A phenylalanine juts from a helix of the target, a histidine kinase from Dyadobacter (possibly a single domain of it), in the middle of a site that mixes nonpolar and charged side chains. The binder facing it is a helical minibinder of 87 residues. All structures here are computed, and every effect on binding is judged from those models rather than measured.

Target sequence: MEFIIIDDSVFDLFTQEKLLLKSGLASSVLTFSSAELAEEYLVQQSHEMPETVILLDLQMPGLNGFQFAEHYGLLPAGVRNRIRLFMISSTVDPNDFAEAESNPFIIRLLPKPLDLVLLRSLLQA

Starting binder: SSRPERLQAGAEDLLFRAADPVVDMRLSDDKDELKRLFRELKRLAAQAKAALGRARRAAGETPAFITSMKTFRKLMKAKRELAKRVQ

A model of the two together, with the target as the first chain:
Amino acid sequence: MEFIIIDDSVFDLFTQEKLLLKSGLASSVLTFSSAELAEEYLVQQSHEMPETVILLDLQMPGLNGFQFAEHYGLLPAGVRNRIRLFMISSTVDPNDFAEAESNPFIIRLLPKPLDLVLLRSLLQA
Amino acid sequence: SSRPERLQAGAEDLLFRAADPVVDMRLSDDKDELKRLFRELKRLAAQAKAALGRARRAAGETPAFITSMKTFRKLMKAKRELAKRVQ
Repeated sequence: MEFIIIDDSVFDLFTQEKLLLKSGLASSVLTFSSAELAEEYLVQQSHEMPETVILLDLQMPGLNGFQFAEHYGLLPAGVRNRIRLFMISSTVDPNDFAEAESNPFIIRLLPKPLDLVLLRSLLQA
Repeated sequence: SSRPERLQAGAEDLLFRAADPVVDMRLSDDKDELKRLFRELKRLAAQAKAALGRARRAAGETPAFITSMKTFRKLMKAKRELAKRVQ
């Protein structure tokens, strides 16, 4: 499974990448330190991209996670059909869960630190 | 590189090295291994704190230092959470 991590935290990018690779859940990981950089990458992709999981941090300067998810919805369906989009947050806020639930492109809002057992079960569904 | 730049790079290296026991603890269910890893995490976190202090005294609060302090706060949050697994 290929992963993309979008997070402005250097620590979280580094630890999540290592965690995904060492657990064997990811075969490869791309990291982006901002939503804008991730958007630049995604608009260049096609329906031939590999199946990819995106782990999207909620709280980022500039474009935040919900704003990224809105822009993500504007990508061609061929690209979106290759991607499973999860949002990740260090805070548990009922309003954030409700907003994530209302967005049809976000599969789930997950807490930090990443629960690999839960994530693996969600990817098998 | 200058002495202030070397001190900052040293602090950054310690912060990234401390991420290794964080990851390894999150992948382990072995209580003895968790205790060893947590001791290593504590040691590296203390060393990183001291190195950041030296970097700040040498060059002040540069943009690189500010980024490293954000990383350090994340490391300390992870350390507090992982402490619960070794009790």

That phenylalanine is target F11, and at the start it is surrounded by binder V22 from helix 1 and T71, L75 and A78 from helix 3. Binder K74 also lies against it, forming a salt bridge with target D12 while sitting near the like charge of target K112.

Binder helix 1 covers the rest of the site. Its F16 rests on target V10 and F14, A19 on target F14, and V23 on target T15, K18 and L19. Further along, R26 meets target P113, and L27 meets target L19, K22 and S23. Binder D20 and D24 pair with target K18 and K22, respectively. Each trial mutates the best binder so far, which I call the baseline, and is compared with it.

Trial 1 is A19G, and the predicted verdict is improved binding. The alanine methyl in helix 1 leans on target F14, whereas glycine only grazes target F14, T15 and K18. Around it, binder F16 trades target V10 for K18, D20 adds a salt bridge to target K22, and T71 reaches target F14. Glycine usually costs helix stability, but here the missing methyl may let the helix settle better against the target. A19G joins the baseline.

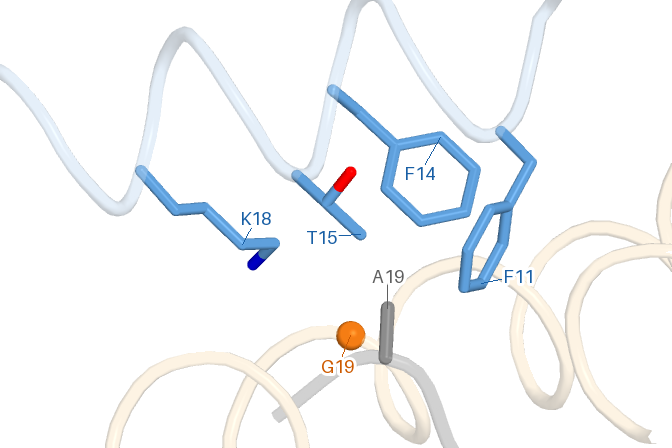
A19G, with the old side chain in gray, the new residue in orange, and target F11, F14, T15 and K18 in blue. Here and below, any dashes link polar atoms that lie close in one sampled model; the text follows the consensus of the predictions, so the two can differ.

With K74V in place in trial 2, the binder is expected to bind much worse. The helix 3 lysine touches target S9 and F11 and pairs with D12, while valine keeps only F11. The bridge from binder D20 to target K22 also goes. Relief from the charge of target K112 apparently cannot make up for losing the lysine's reach and salt bridge.

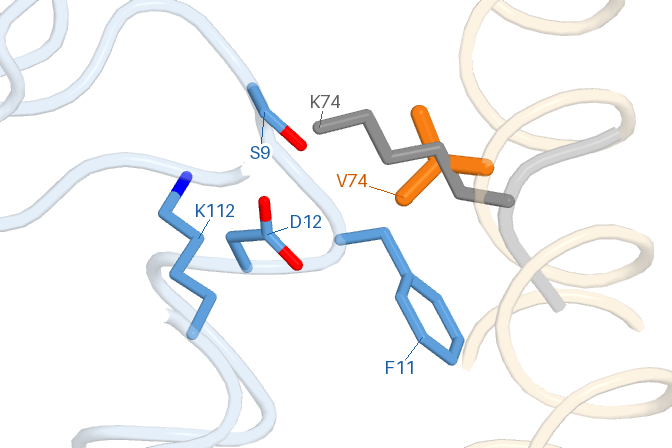
K74V beside target S9, F11, D12 and K112.

In trial 3, variant G19Y+T71M behaves in the models as a compromised binder. Tyrosine spreads over target F11, F14 and T15, and methionine contacts target V10 instead of F11 and F14. Binder V22 loses target F11, and D20 loses target K22. A bulky ring at position 19 may wedge the helices apart, though neither mutation is tested alone.

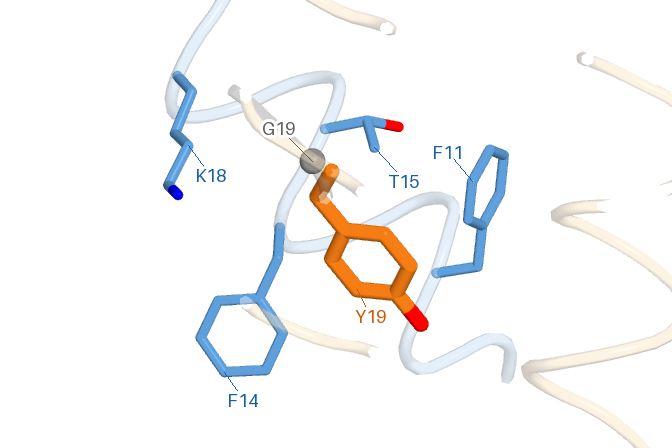
G19Y with target F11, F14, T15 and K18.

D20E, trial 4, is predicted to be unfavorable for binding. Glutamate keeps the salt bridges to target K18 and K22, but binder F16 comes off target K18, T71 off target F14, and K74 off target S9. Perhaps fitting a longer acid between the same partners nudges the rest of the binder out of place.

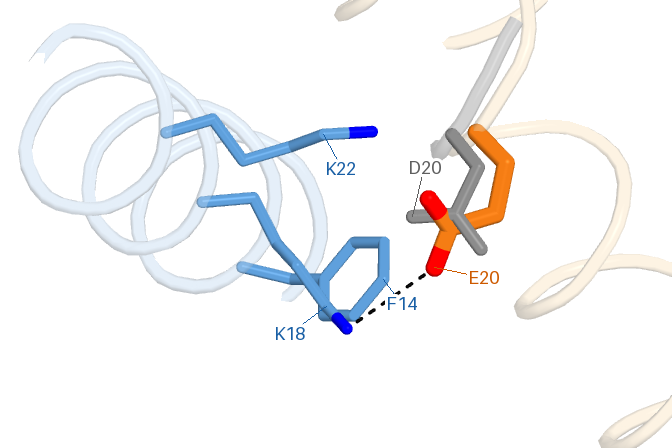
D20E near target F14, K18 and K22.

For V23E+K74E in trial 5, the computed verdict is greatly reduced binding. The models find no reliable placement for this binder, so there are no new contacts to read. Either change could hurt: one puts a charge where valine sits against target T15, K18 and L19, and the other turns the partner of target D12 into a like charge.

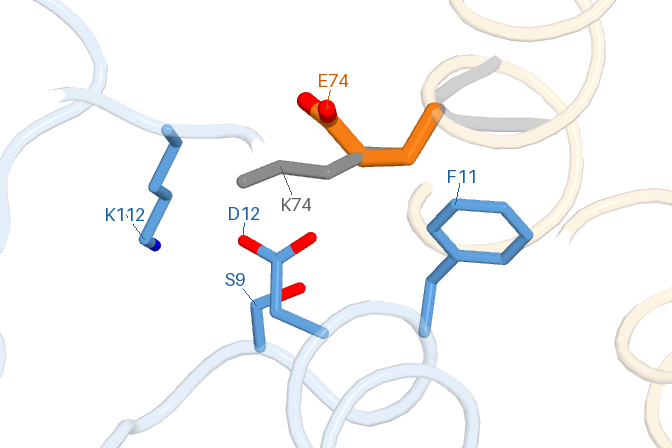
K74E, with the variant overlaid on the earlier design's pose, next to target S9, F11, D12 and K112.

Trial 6 installs K74M, and the binder is predicted to bind far worse. Methionine is long and flexible like lysine and still touches target F11, but it gives up target S9 and the D12 salt bridge. Binder R26 also leaves target P113. Taken with K74V, this suggests that position 74 needs its positive tip, and that nonpolar length is no substitute.

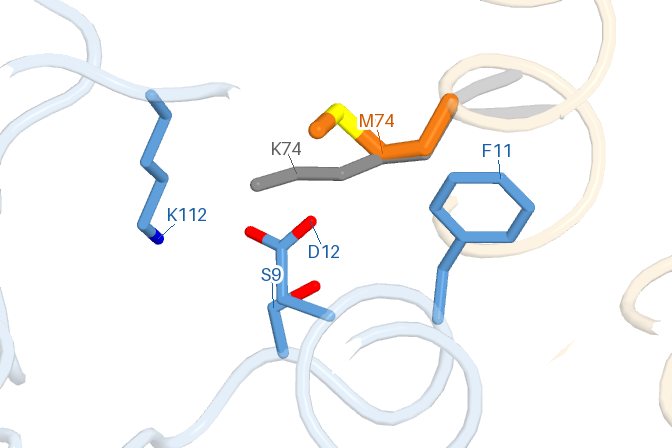
K74M alongside target S9, F11, D12 and K112.

Variant T71F, trial 7, is modelled as an improved binder. Threonine in helix 3 contacts target F11 and F14, while the new ring lies on target V10 and F11. Binder F16 swings from target K18 back to V10, D20 lets go of target K22, and V22 eases away from target F11. Covering this nonpolar patch with an aromatic ring probably outweighs those losses. The baseline is now A19G+T71F.

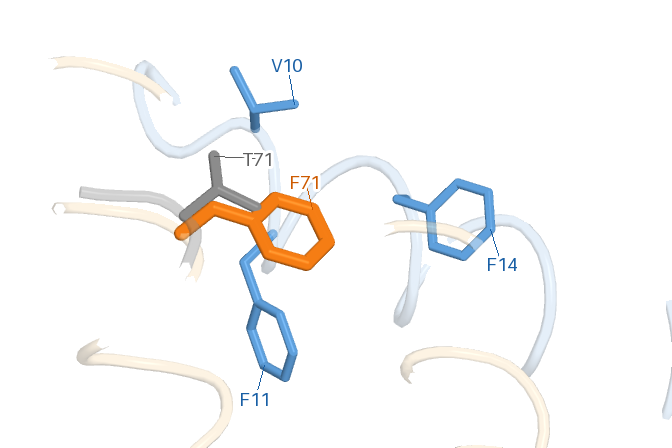
T71F with target V10, F11 and F14.

In trial 8, D32A is computed to be neutral for binding. This helix 2 position makes no lasting contact with the target as either aspartate or alanine, which fits the lack of effect. The baseline keeps D32.

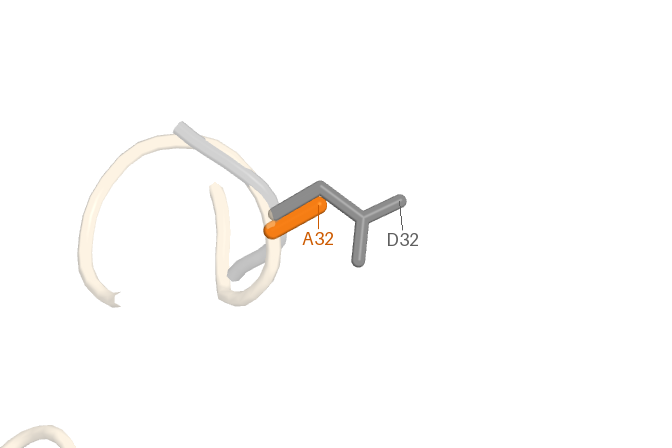
D32A, with no target residue near enough to be drawn.

Trial 9 is F16M+V22A, and the predicted verdict is sharply reduced binding. Binder F16 spans target V10 and F14, but methionine holds only F14. Alanine at 22 loses the valine's faint contact with target F11. New contacts elsewhere, including a hydrogen bond from binder R26 to the backbone of target L114, do not compensate. Thinner cover on the nonpolar patch is a likely cause, though the mutations cannot be separated.

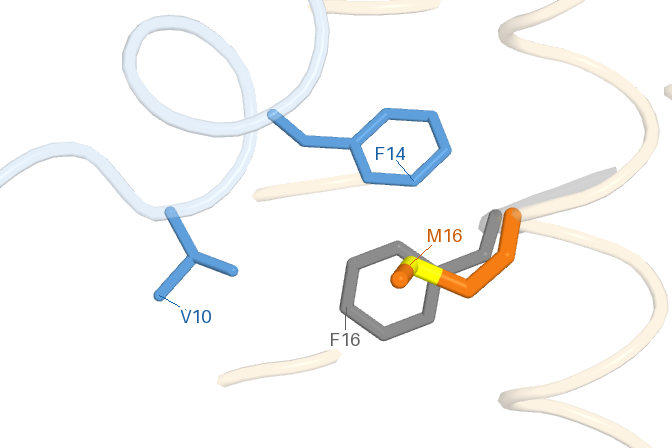
F16M beside target V10 and F14.

With F71H in trial 10, the binder is expected to hold the target much less well. Histidine touches target V10 and F11 just as phenylalanine does, so the contacts alone do not explain it. Its smaller, more polar ring is presumably costlier to bury against these hydrocarbon side chains.

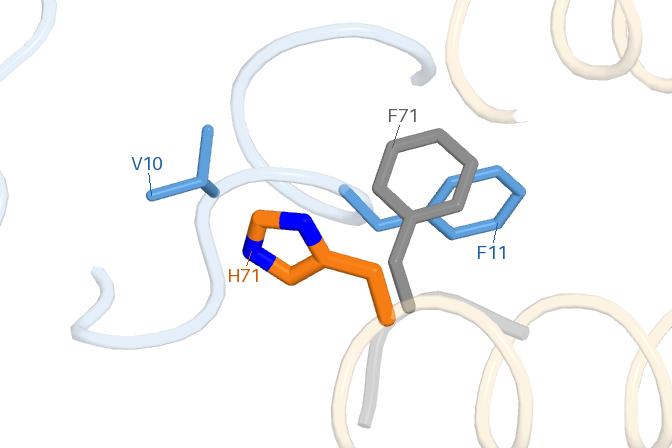
F71H next to target V10 and F11.

Variant F71Y in trial 11 behaves in the models as a severely compromised binder. The ring still meets target V10 and F11, although binder K74 loses target S9. Tyrosine adds only a hydroxyl, so I infer that this group lacks either room or a hydrogen-bonding partner. Being aromatic does not seem to be enough here.

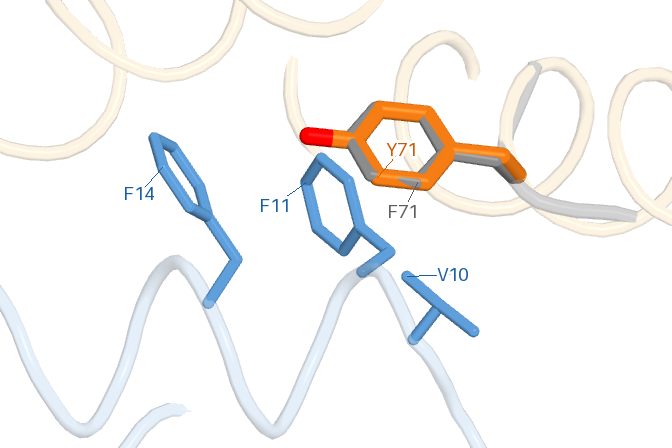
F71Y with target V10, F11 and F14.

V23T, trial 12, is predicted to be strongly unfavorable for binding. Threonine has nearly the shape of valine, keeps target T15 and K18, and even gains a hydrogen bond to target K22. However, it loses target L19. The nonpolar contact with that leucine seems to be worth more than a hydrogen bond to a lysine that water can satisfy anyway.

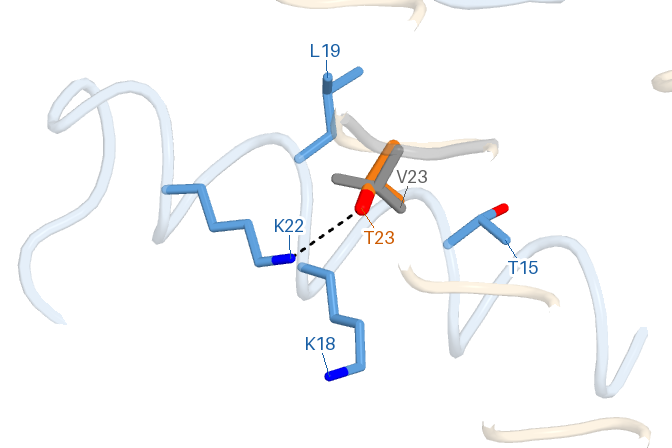
V23T among target T15, K18, L19 and K22.

The modelled verdict on F71P in trial 13 is greatly reduced binding. Proline leaves target V10 and only brushes F11, while binder K74 loses target S9 and A78 loses target F11. A new salt bridge between binder K70 and target D8 does not rescue it. Proline has no backbone NH to donate, so it may distort helix 3 on top of removing the aromatic ring.

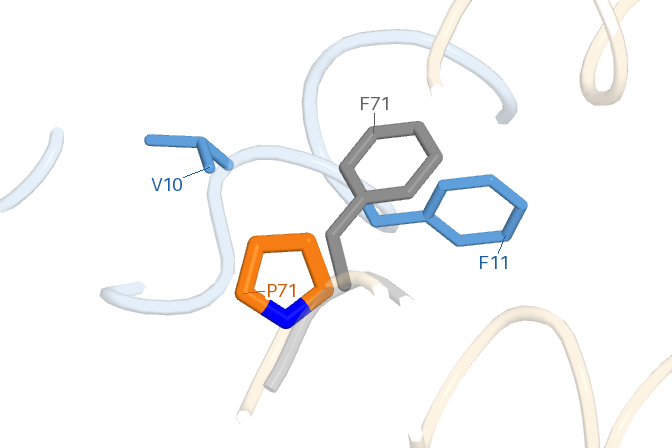
F71P near target V10 and F11.

Carrying V23I+R26V in trial 14, the binder is predicted to bind far worse. Isoleucine retains target T15, K18 and L19. Position 26 switches from target P113 to L19, and binder L27 slips off target S23. The larger residue at 23 could crowd a snug spot, or the arginine's reach to the target loop could matter; this trial cannot tell which.

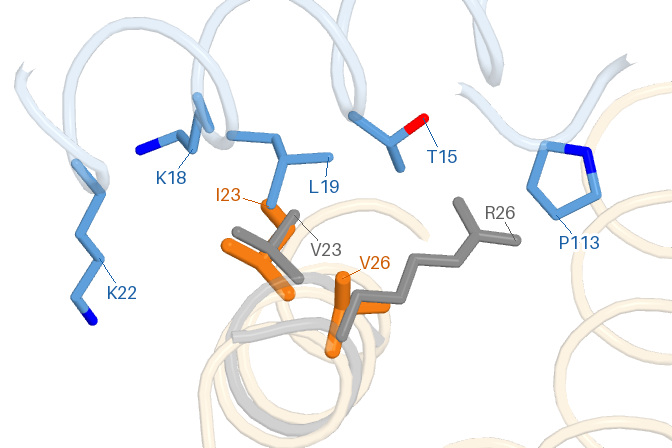
V23I+R26V with target T15, K18, L19, K22 and P113.

In trial 15, variant L27A comes out of the models as a weaker binder. Leucine lies across target L19, K22 and S23, whereas alanine reaches only K22. Binder R26 picks up target L19, but that apparently does not replace the leucine's nonpolar bulk at this end of helix 1.

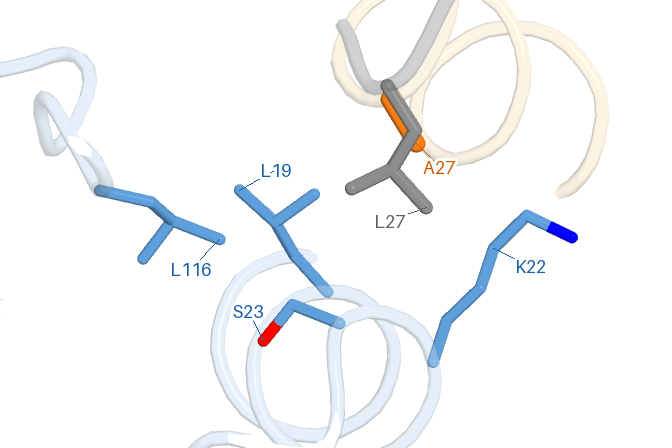
L27A beside target L19, K22, S23 and L116.

P21V+A55V, trial 16, is predicted to be favorable for binding. Neither position, in helix 1 and helix 2 respectively, has a consistent target contact before or after. The only contact gained is between binder D20 and target F14, so the effect looks indirect. Replacing proline might regularize helix 1, and valine at 55 might improve the binder's own packing, but neither can be credited alone. Both enter the baseline.

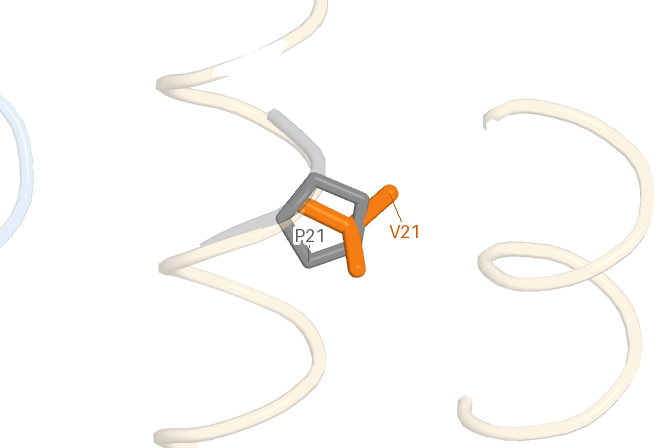
P21V, with no target residue close enough to show.

For G10A+D20E in trial 17, the computed verdict is essentially unchanged binding. Binder position 10, in helix 1, has no stable target contact either way. Glutamate at 20 keeps target F14 but loses the K18 salt bridge, while binder K74 gains a hydrogen bond to target S9. D20E alone is predicted to hurt in trial 4, and the difference could come from G10A or from the changed baseline. Neither mutation is kept.

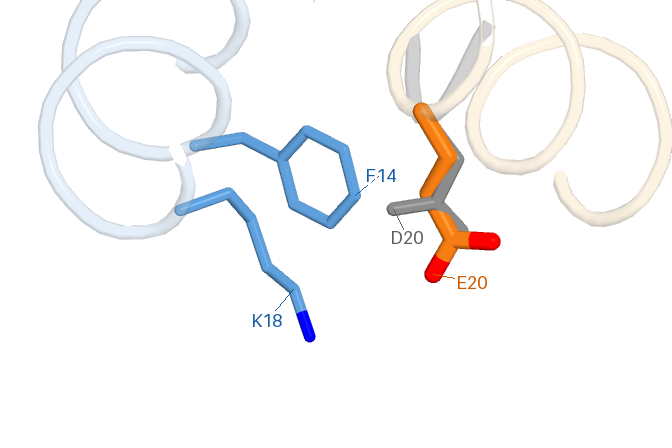
D20E next to target F14 and K18.

The best design overall is the one from trial 16, A19G+P21V+A55V+T71F. It is predicted to bind far better than the starting binder, and its interface is modelled with confidence.

Final binder: SSRPERLQAGAEDLLFRAGDVVVDMRLSDDKDELKRLFRELKRLAAQAKAALGRVRRAAGETPAFITSMKFFRKLMKAKRELAKRVQ

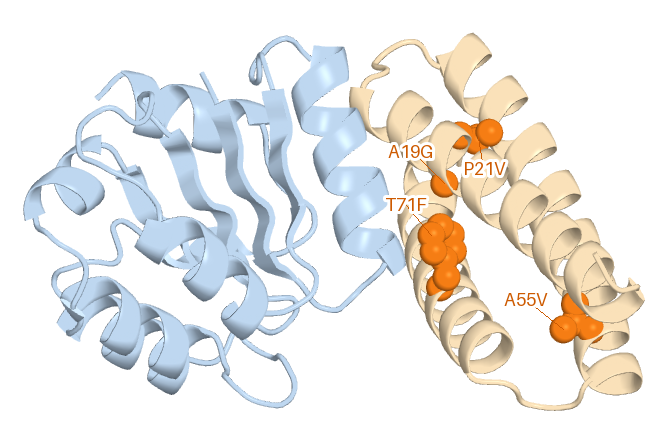
The whole final complex, with the target in pale blue, the binder in pale orange, and side chains that differ from the start as orange spheres.

For this target, the predictions favor nonpolar cover over its V10, F11 and F14. Phenylalanine at binder position 71 does that best of the residues tried, alongside F16, L75 and A78. Along helix 1 they favor glycine at 19, valine at 23 against target T15, K18 and L19, and leucine at 27. Around that core they favor lysine at 74, paired with target D12 despite the nearby K112, and aspartate at 20, paired with target K18. Binder D24 bridges to target K22 and binder R26 and E81 rest on target P113, although none of these is tested alone. Away from the interface, valines at 21 and 55 are favored as a pair.

The models argue against a polar ring or proline at binder position 71, against removing the positive charge at 74, against polarity at 23, and against trimming 27. From paired mutations only, they also suggest caution about adding bulk at 19, shrinking 16 and 22 together, or enlarging 23 while shortening 26.